User: How can a small helical binder cover a patch of greasy side chains while also satisfying the charged and polar groups around it? The target is a RelE/ParE family toxin from a Roseateles type II toxin-antitoxin system.

Target: MAAPVYVVEGFRRWMRKQPLRELDLCRAVAEMTRGLVDADLGSGLVKKRIGRSGAGKRSGYRVLVARRNEGPWFFVEGYAKNQQGNVEGAELRAFQRYGLALMTMSSPELLAAVGQGKLKEVNCDEETEVSAGQANPARGAAVA

Starting minibinder: MREYTLEEAREILEEYKEKLSPTILEFVLFLFFQADNQDLSDETYEALKKAVIEVIEEIYEEAQ

Expert: The structures and binding effects here are all computed, not measured. The binder's second helix lies against hydrophobic target residues, including Phe95, Tyr98 and Leu102. Its third helix faces the target's Arg93, Arg97 and Thr104, and the connecting loop meets Glu109. The binder has 64 residues, so higher numbers always belong to the target.

User: In the second helix, Gln34 touches Met105 and hydrogen-bonds to Gln116. What does Gln34His do?

Expert: It is predicted to be strongly deleterious, and no reliable complex emerges. A rigid ring may be unable to reproduce the reach of glutamine's amide.

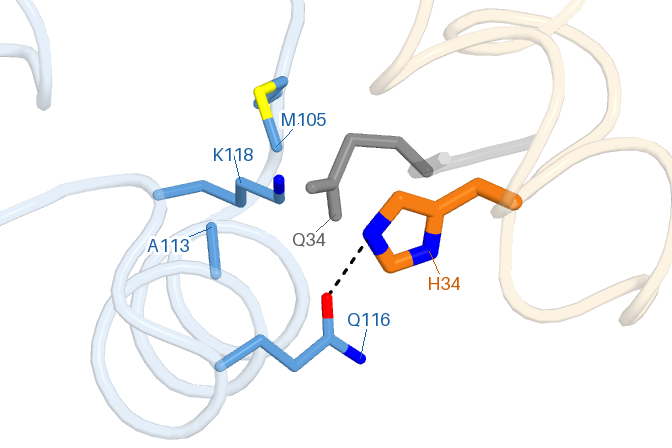
Gln34His near Met105, Ala113, Gln116 and Lys118, with the old side chain gray, the new one orange and target residues blue. Throughout, dashed lines are the polar contacts of just the one model drawn; only those that persist from model to model count as bonds in the text.

User: Loop residue Leu40 rests on Glu109, and Glu54 in the third helix forms a salt bridge with Arg97. What about Leu40Gln with Glu54Val?

Expert: This design is a far poorer predicted binder, with no dependable placement. Lost packing or lost charge pairing could be responsible.

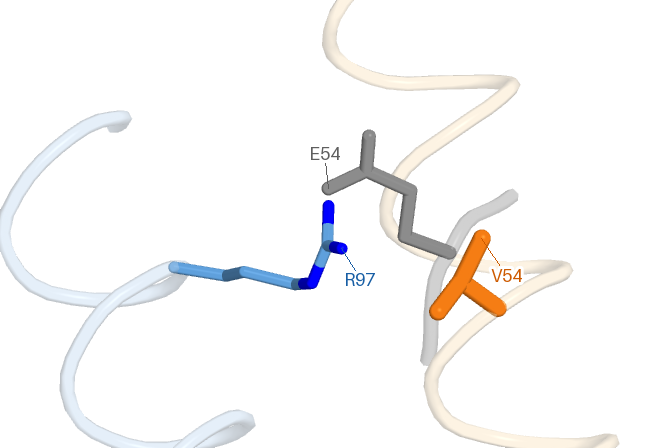
Glu54Val beside the target's Arg97.

User: The binder's Phe30 nestles among Tyr98, Leu102, Met105, Ala113, Lys118 and Leu119. How does Phe30Leu fare?

Expert: It is predicted to bind much worse, and its docking is uncertain. Leucine is still hydrophobic, so the ring's size or flatness probably matters.

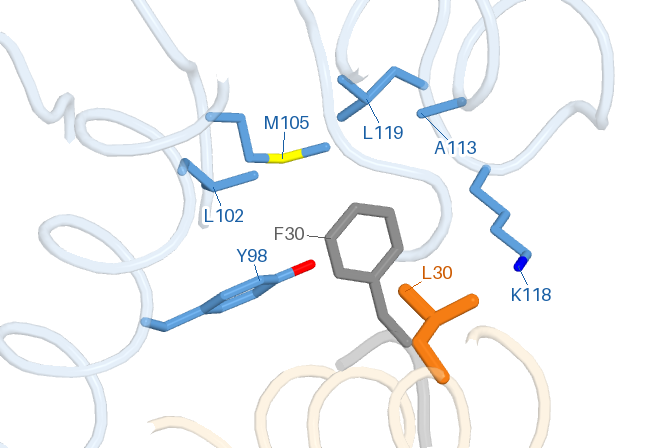
Phe30Leu among the target's Tyr98, Leu102, Met105, Ala113, Lys118 and Leu119.

User: And Glu54Trp, replacing that salt-bridge partner of Arg97?

Expert: It is predicted to be neutral, so the starting design remains the running best. Tryptophan lies against Arg93, Ala94 and Arg97, and this packing may offset the lost charge pair.

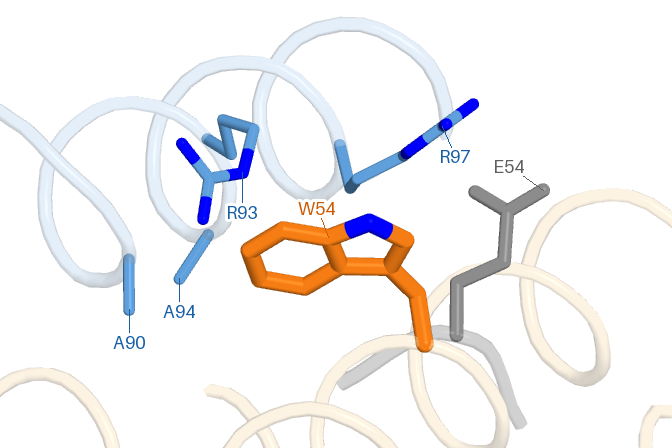
Glu54Trp with the target's Ala90, Arg93, Ala94 and Arg97.

User: Next door, Val55 touches Ala94. What happens with Val55Ile?

Expert: The design outperforms in silico and becomes the running best. Ile55 reaches Arg97 as well as Ala94, suggesting that the extra carbon fills space beside arginine's hydrocarbon stem. The binder's Phe27 also shifts from Ala94 to Phe95, and Leu31 from Ala101 to Tyr98.

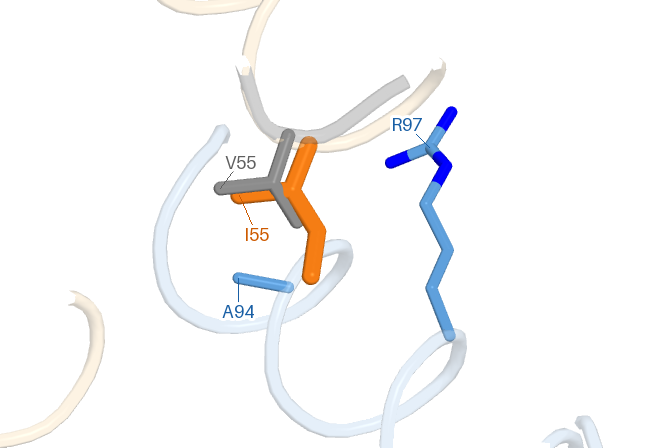
Val55Ile with the target's Ala94 and Arg97.

User: With Ile55 carried forward, what does Phe30His do in the pocket around Tyr98 and Leu102?

Expert: It is predicted to be very harmful, leaving no trustworthy binding arrangement. In this design, a smaller, polar ring may be a poor replacement for phenylalanine's broad packing.

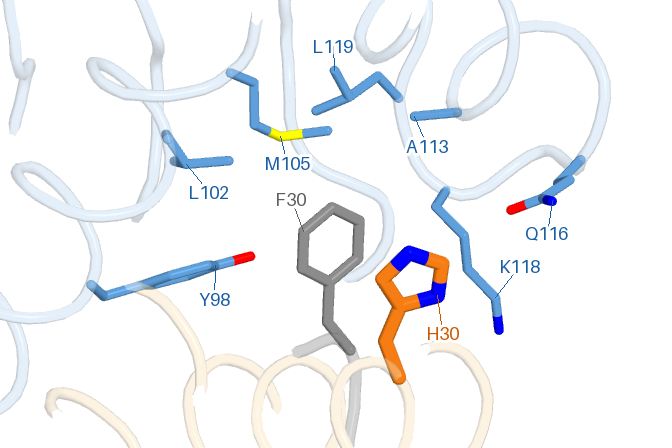
Phe30His amid target residues including Tyr98, Leu102, Met105 and Lys118.

User: Gln34Asn shortens the side chain that meets Met105 and Gln116. What follows?

Expert: Predicted binding is far worse. Asn34 makes no lasting target contact, and Phe30 loses Tyr98. As with histidine, reach seems to be the problem.

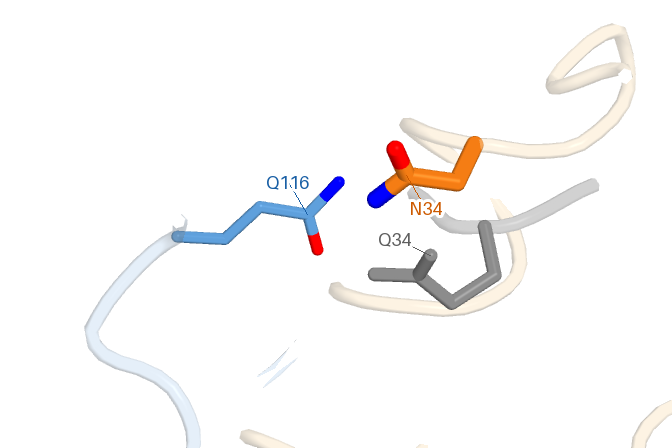
Gln34Asn near the target's Gln116, with the old binder laid onto the new pose.

User: Ile55 sits against Ala94 and Arg97. What about its isomer, through Ile55Leu?

Expert: That design underperforms in silico. Leu55 holds neither contact, so where the side chain branches appears to matter.

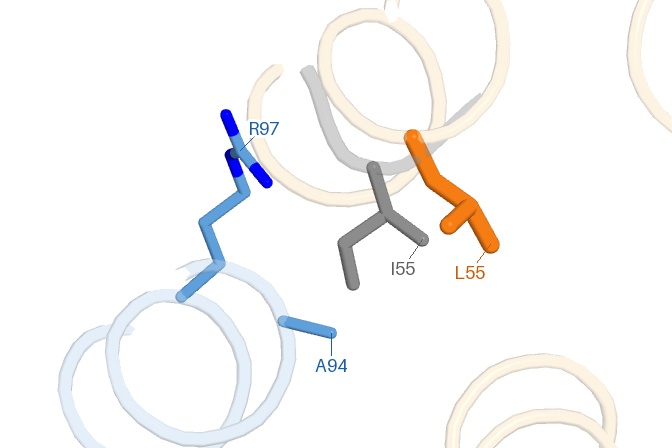
Ile55Leu with the target's Ala94 and Arg97.

User: And Ile55Lys, at the same contact?

Expert: It is predicted to be severely deleterious, with no convincing complex. Lysine lacks the branching of valine and isoleucine, and its charge probably repels Arg93 and Arg97.

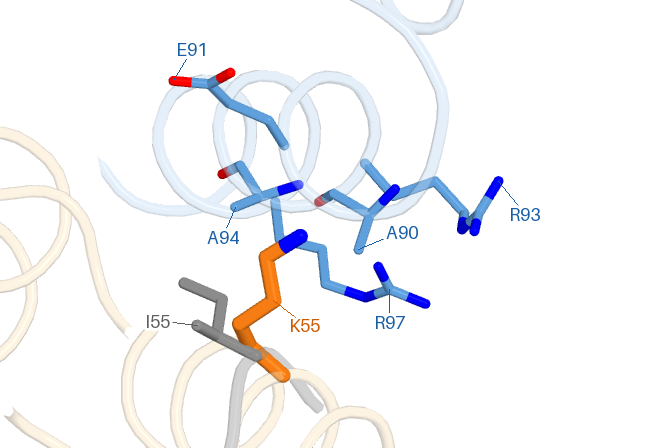
Ile55Lys laid onto the earlier design's pose, near the target's Ala90, Glu91, Arg93, Ala94 and Arg97.

User: In the second helix, Phe27 leans on Phe95 and Tyr98. What does Phe27Ile do?

Expert: It is predicted to be beneficial and joins Ile55 in the running best. Ile27 keeps both partners, and the binder's Asn37 gains a hydrogen bond to Gln116, although Ile24 loses Ala94 and Phe30 loses Met105 and Ala113. The smaller side chain may let the helix settle differently.

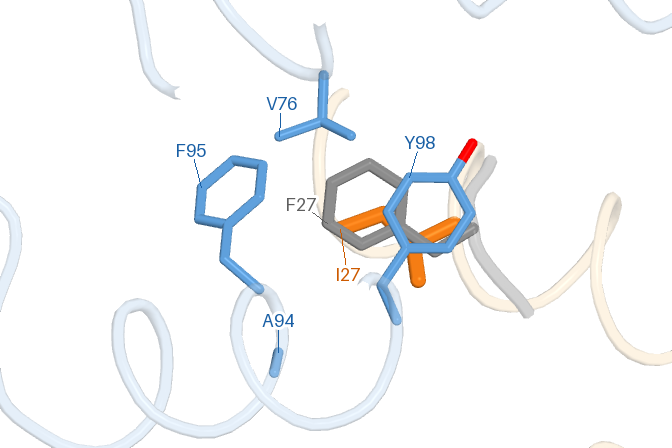
Phe27Ile with the target's Val76, Ala94, Phe95 and Tyr98.

User: Ala47, in the third helix, touches Thr104. How does Ala47Thr compare?

Expert: It gives a poorer predicted binder. Thr47 still touches Thr104, while in the loop Gln38 gains Glu109 and Ala112, and Asn37 loses its bond to Gln116. Added bulk may nudge the binder aside.

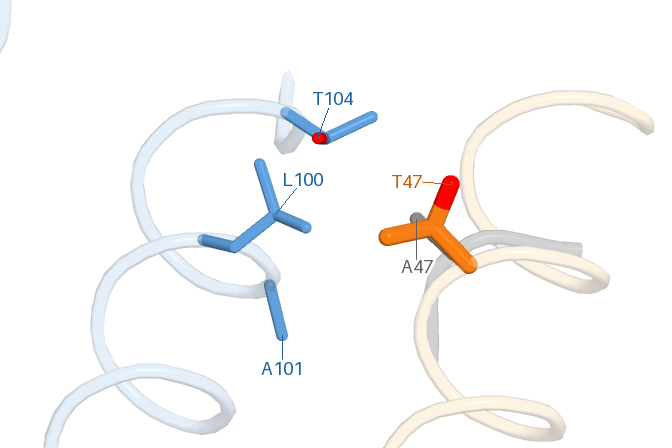
Ala47Thr with the target's Leu100, Ala101 and Thr104.

User: Nearby, Thr44 touches Met105 and hydrogen-bonds to Glu109 and the Thr104 backbone, while Leu48 grazes Ala101. What about Thr44Asn with Leu48Ile?

Expert: The pair is predicted to be very harmful. Neither new residue holds a target contact, and both Gln34 and Asn37 lose their bonds to Gln116. Losing threonine's hydrogen bonds is a plausible cause, but Ile48 may contribute.

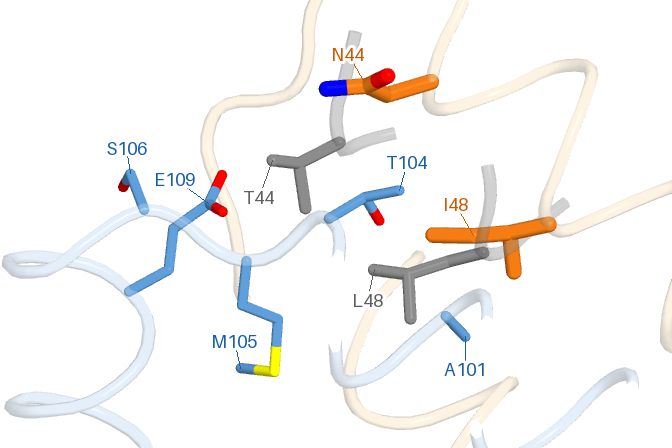
Thr44Asn and Leu48Ile with the target's Ala101, Thr104, Met105, Ser106 and Glu109.

User: Leu31 now only brushes Tyr98 and Ala101, as Glu43 does Thr104. What comes of Leu31Arg with Glu43Asn?

Expert: This design underperforms badly in silico and has no reliable placement. Such light contacts explain little, though burying arginine's charge could be costly.

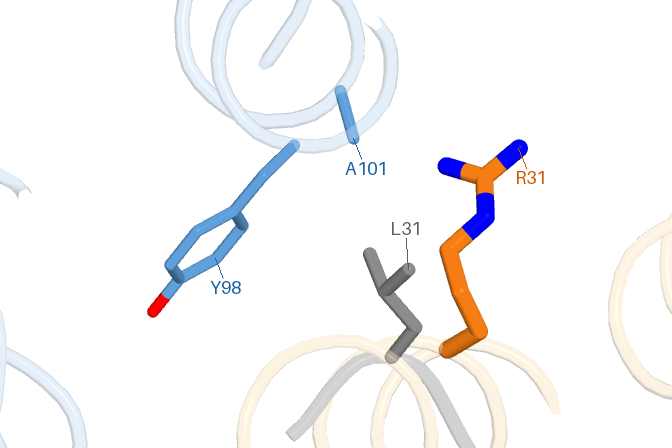
Leu31Arg with the target's Tyr98 and Ala101.

User: Thr23, in the second helix, hydrogen-bonds to Glu77 and touches Phe95. What if Thr23Asp accompanies Thr44Val, at the Thr104 and Glu109 contact?

Expert: The design is predicted to bind far worse. Asp23 puts a negative charge beside Glu77, while Val44, lacking a hydroxyl, only skims Thr104 and Glu109. The bonds to Gln116 also disappear. Either substitution could account for the decline.

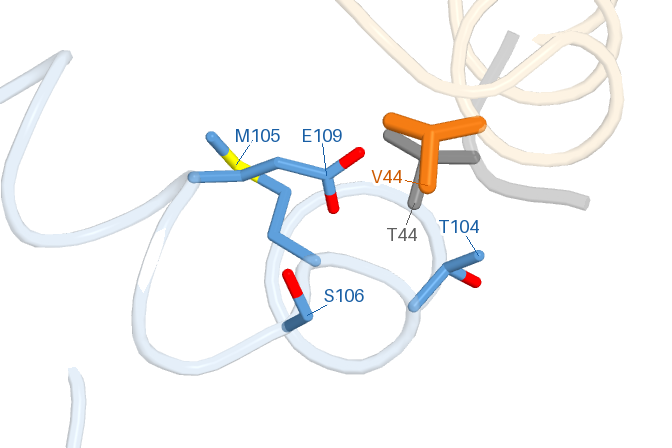
Thr44Val with the target's Thr104, Met105, Ser106 and Glu109.

User: Leu40 lies against Glu109. What does Leu40Arg do?

Expert: It is predicted to be deleterious. Despite their opposite charges, Arg40 hardly meets Glu109, and Asn37 loses its bond to Gln116. Leucine's packing seems more useful here than a positive charge.

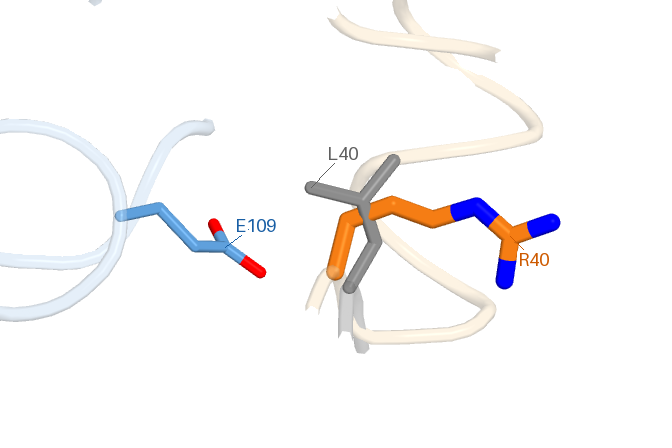
Leu40Arg beside the target's Glu109.

User: Phe33, in the second helix, covers Gln116 and Lys118. How about Phe33Lys?

Expert: Predicted binding is worse. Lys33 keeps only a glancing contact with Lys118, probably because it offers a like charge and no broad ring surface.

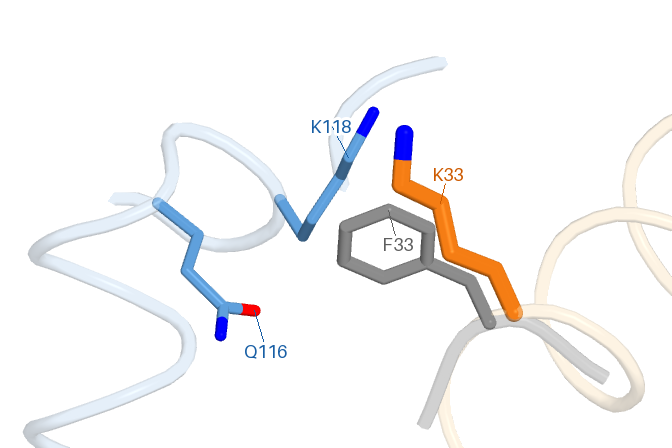
Phe33Lys with the target's Gln116 and Lys118.

User: Phe30 now touches Tyr98, Leu102, Lys118 and Leu119, while Val52 in the third helix has no persistent target contact. What about Phe30His with Val52Ile?

Expert: This is a better predicted binder, and both substitutions enter the running best. His30 hydrogen-bonds to Tyr98 and rests against it and Lys118. Ile24 gains Ala90 and Ile27 gains Ala94, while Gln34 loses its bond to Gln116. Since Phe30His is predicted to be very harmful in the earlier design, Ile27, Ile52 or both may help accommodate histidine. Neither new substitution can be credited alone.

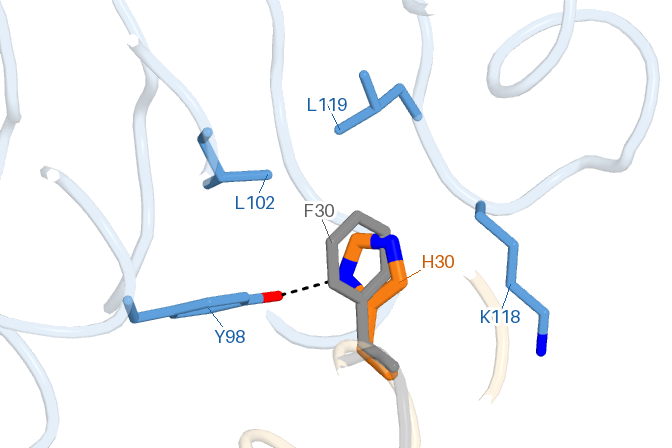
Phe30His with the target's Tyr98, Leu102, Lys118 and Leu119.

User: Loop residue Ser41 hydrogen-bonds to Glu109 through backbone and side chain. Glu58, in the third helix, touches Ala90 and Arg93 and pairs with Arg93 and Arg97. What do Ser41Ala and Glu58Asp do?

Expert: Together they are predicted to be harmful. Ala41 retains only the backbone bond, and Asp58 keeps the salt bridges but loses packing against Arg93. Either loss may matter, and contacts also shift elsewhere.

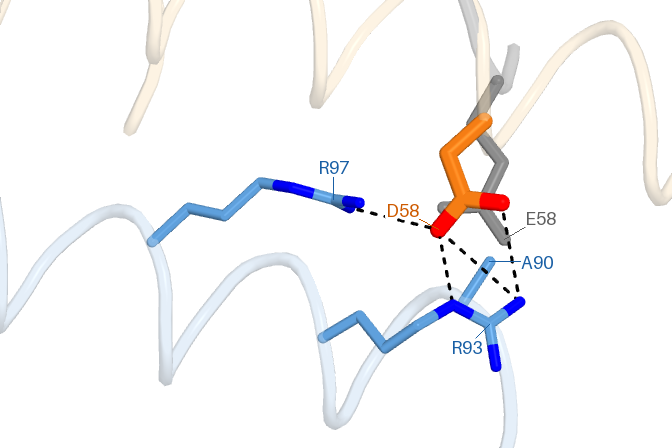
Glu58Asp with the target's Ala90, Arg93 and Arg97.

User: And Phe33Ser, replacing the ring over Gln116 and Lys118?

Expert: It underperforms greatly in silico. Ser33 bonds to Lys118 through its own backbone, and His30 and Gln34 bond to that lysine's backbone, but the ring's packing is gone, as is Asn37's bond to Gln116. The new hydrogen bonds apparently cannot compensate.

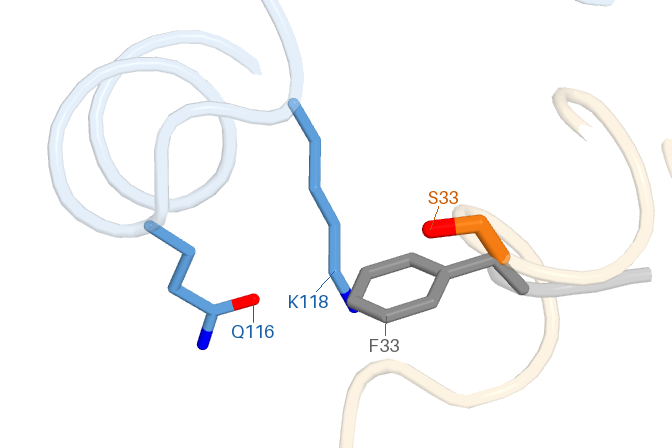
Phe33Ser with the target's Gln116 and Lys118.

User: Which design is best overall?

Expert: The one carrying Phe27Ile, Phe30His, Val52Ile and Val55Ile. It is predicted to bind far better than the start, with a confidently modelled interface.

Final design: MREYTLEEAREILEEYKEKLSPTILEIVLHLFFQADNQDLSDETYEALKKAIIEIIEEIYEEAQ

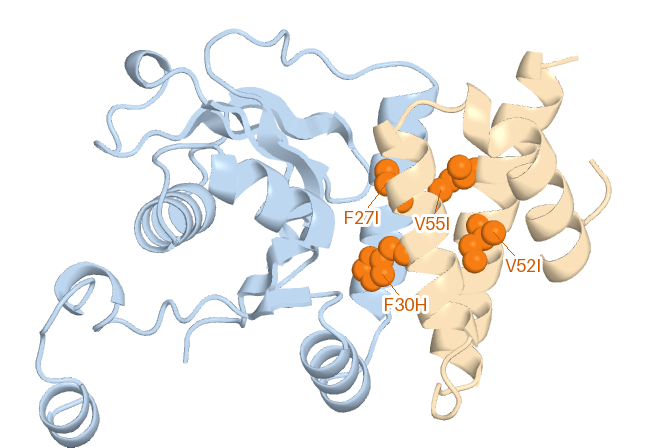
The final complex, with the target pale blue, the binder pale orange and side chains that differ from the start as orange spheres.

User: What does this target want from a binder?

Expert: The predictions favor isoleucine at binder position 27, against Phe95 and Tyr98, and at 55, against Ala94 and Arg97. They favor rings at 33 and 30: phenylalanine over Gln116 and Lys118, and phenylalanine or histidine beside Tyr98, with histidine supported only alongside Ile27 and Ile52.

They also favor keeping Gln34, hydrophobic Leu40 and small Ala47. The hydroxyls of Thr23, Ser41 and Thr44 suit the target's glutamates, and Glu58 suits its arginines, though that evidence comes from paired substitutions. Position 54 accepts glutamate or tryptophan. The predictions argue against like charges near Glu77, Arg97 or Lys118, and against trading good packing for a possible polar contact.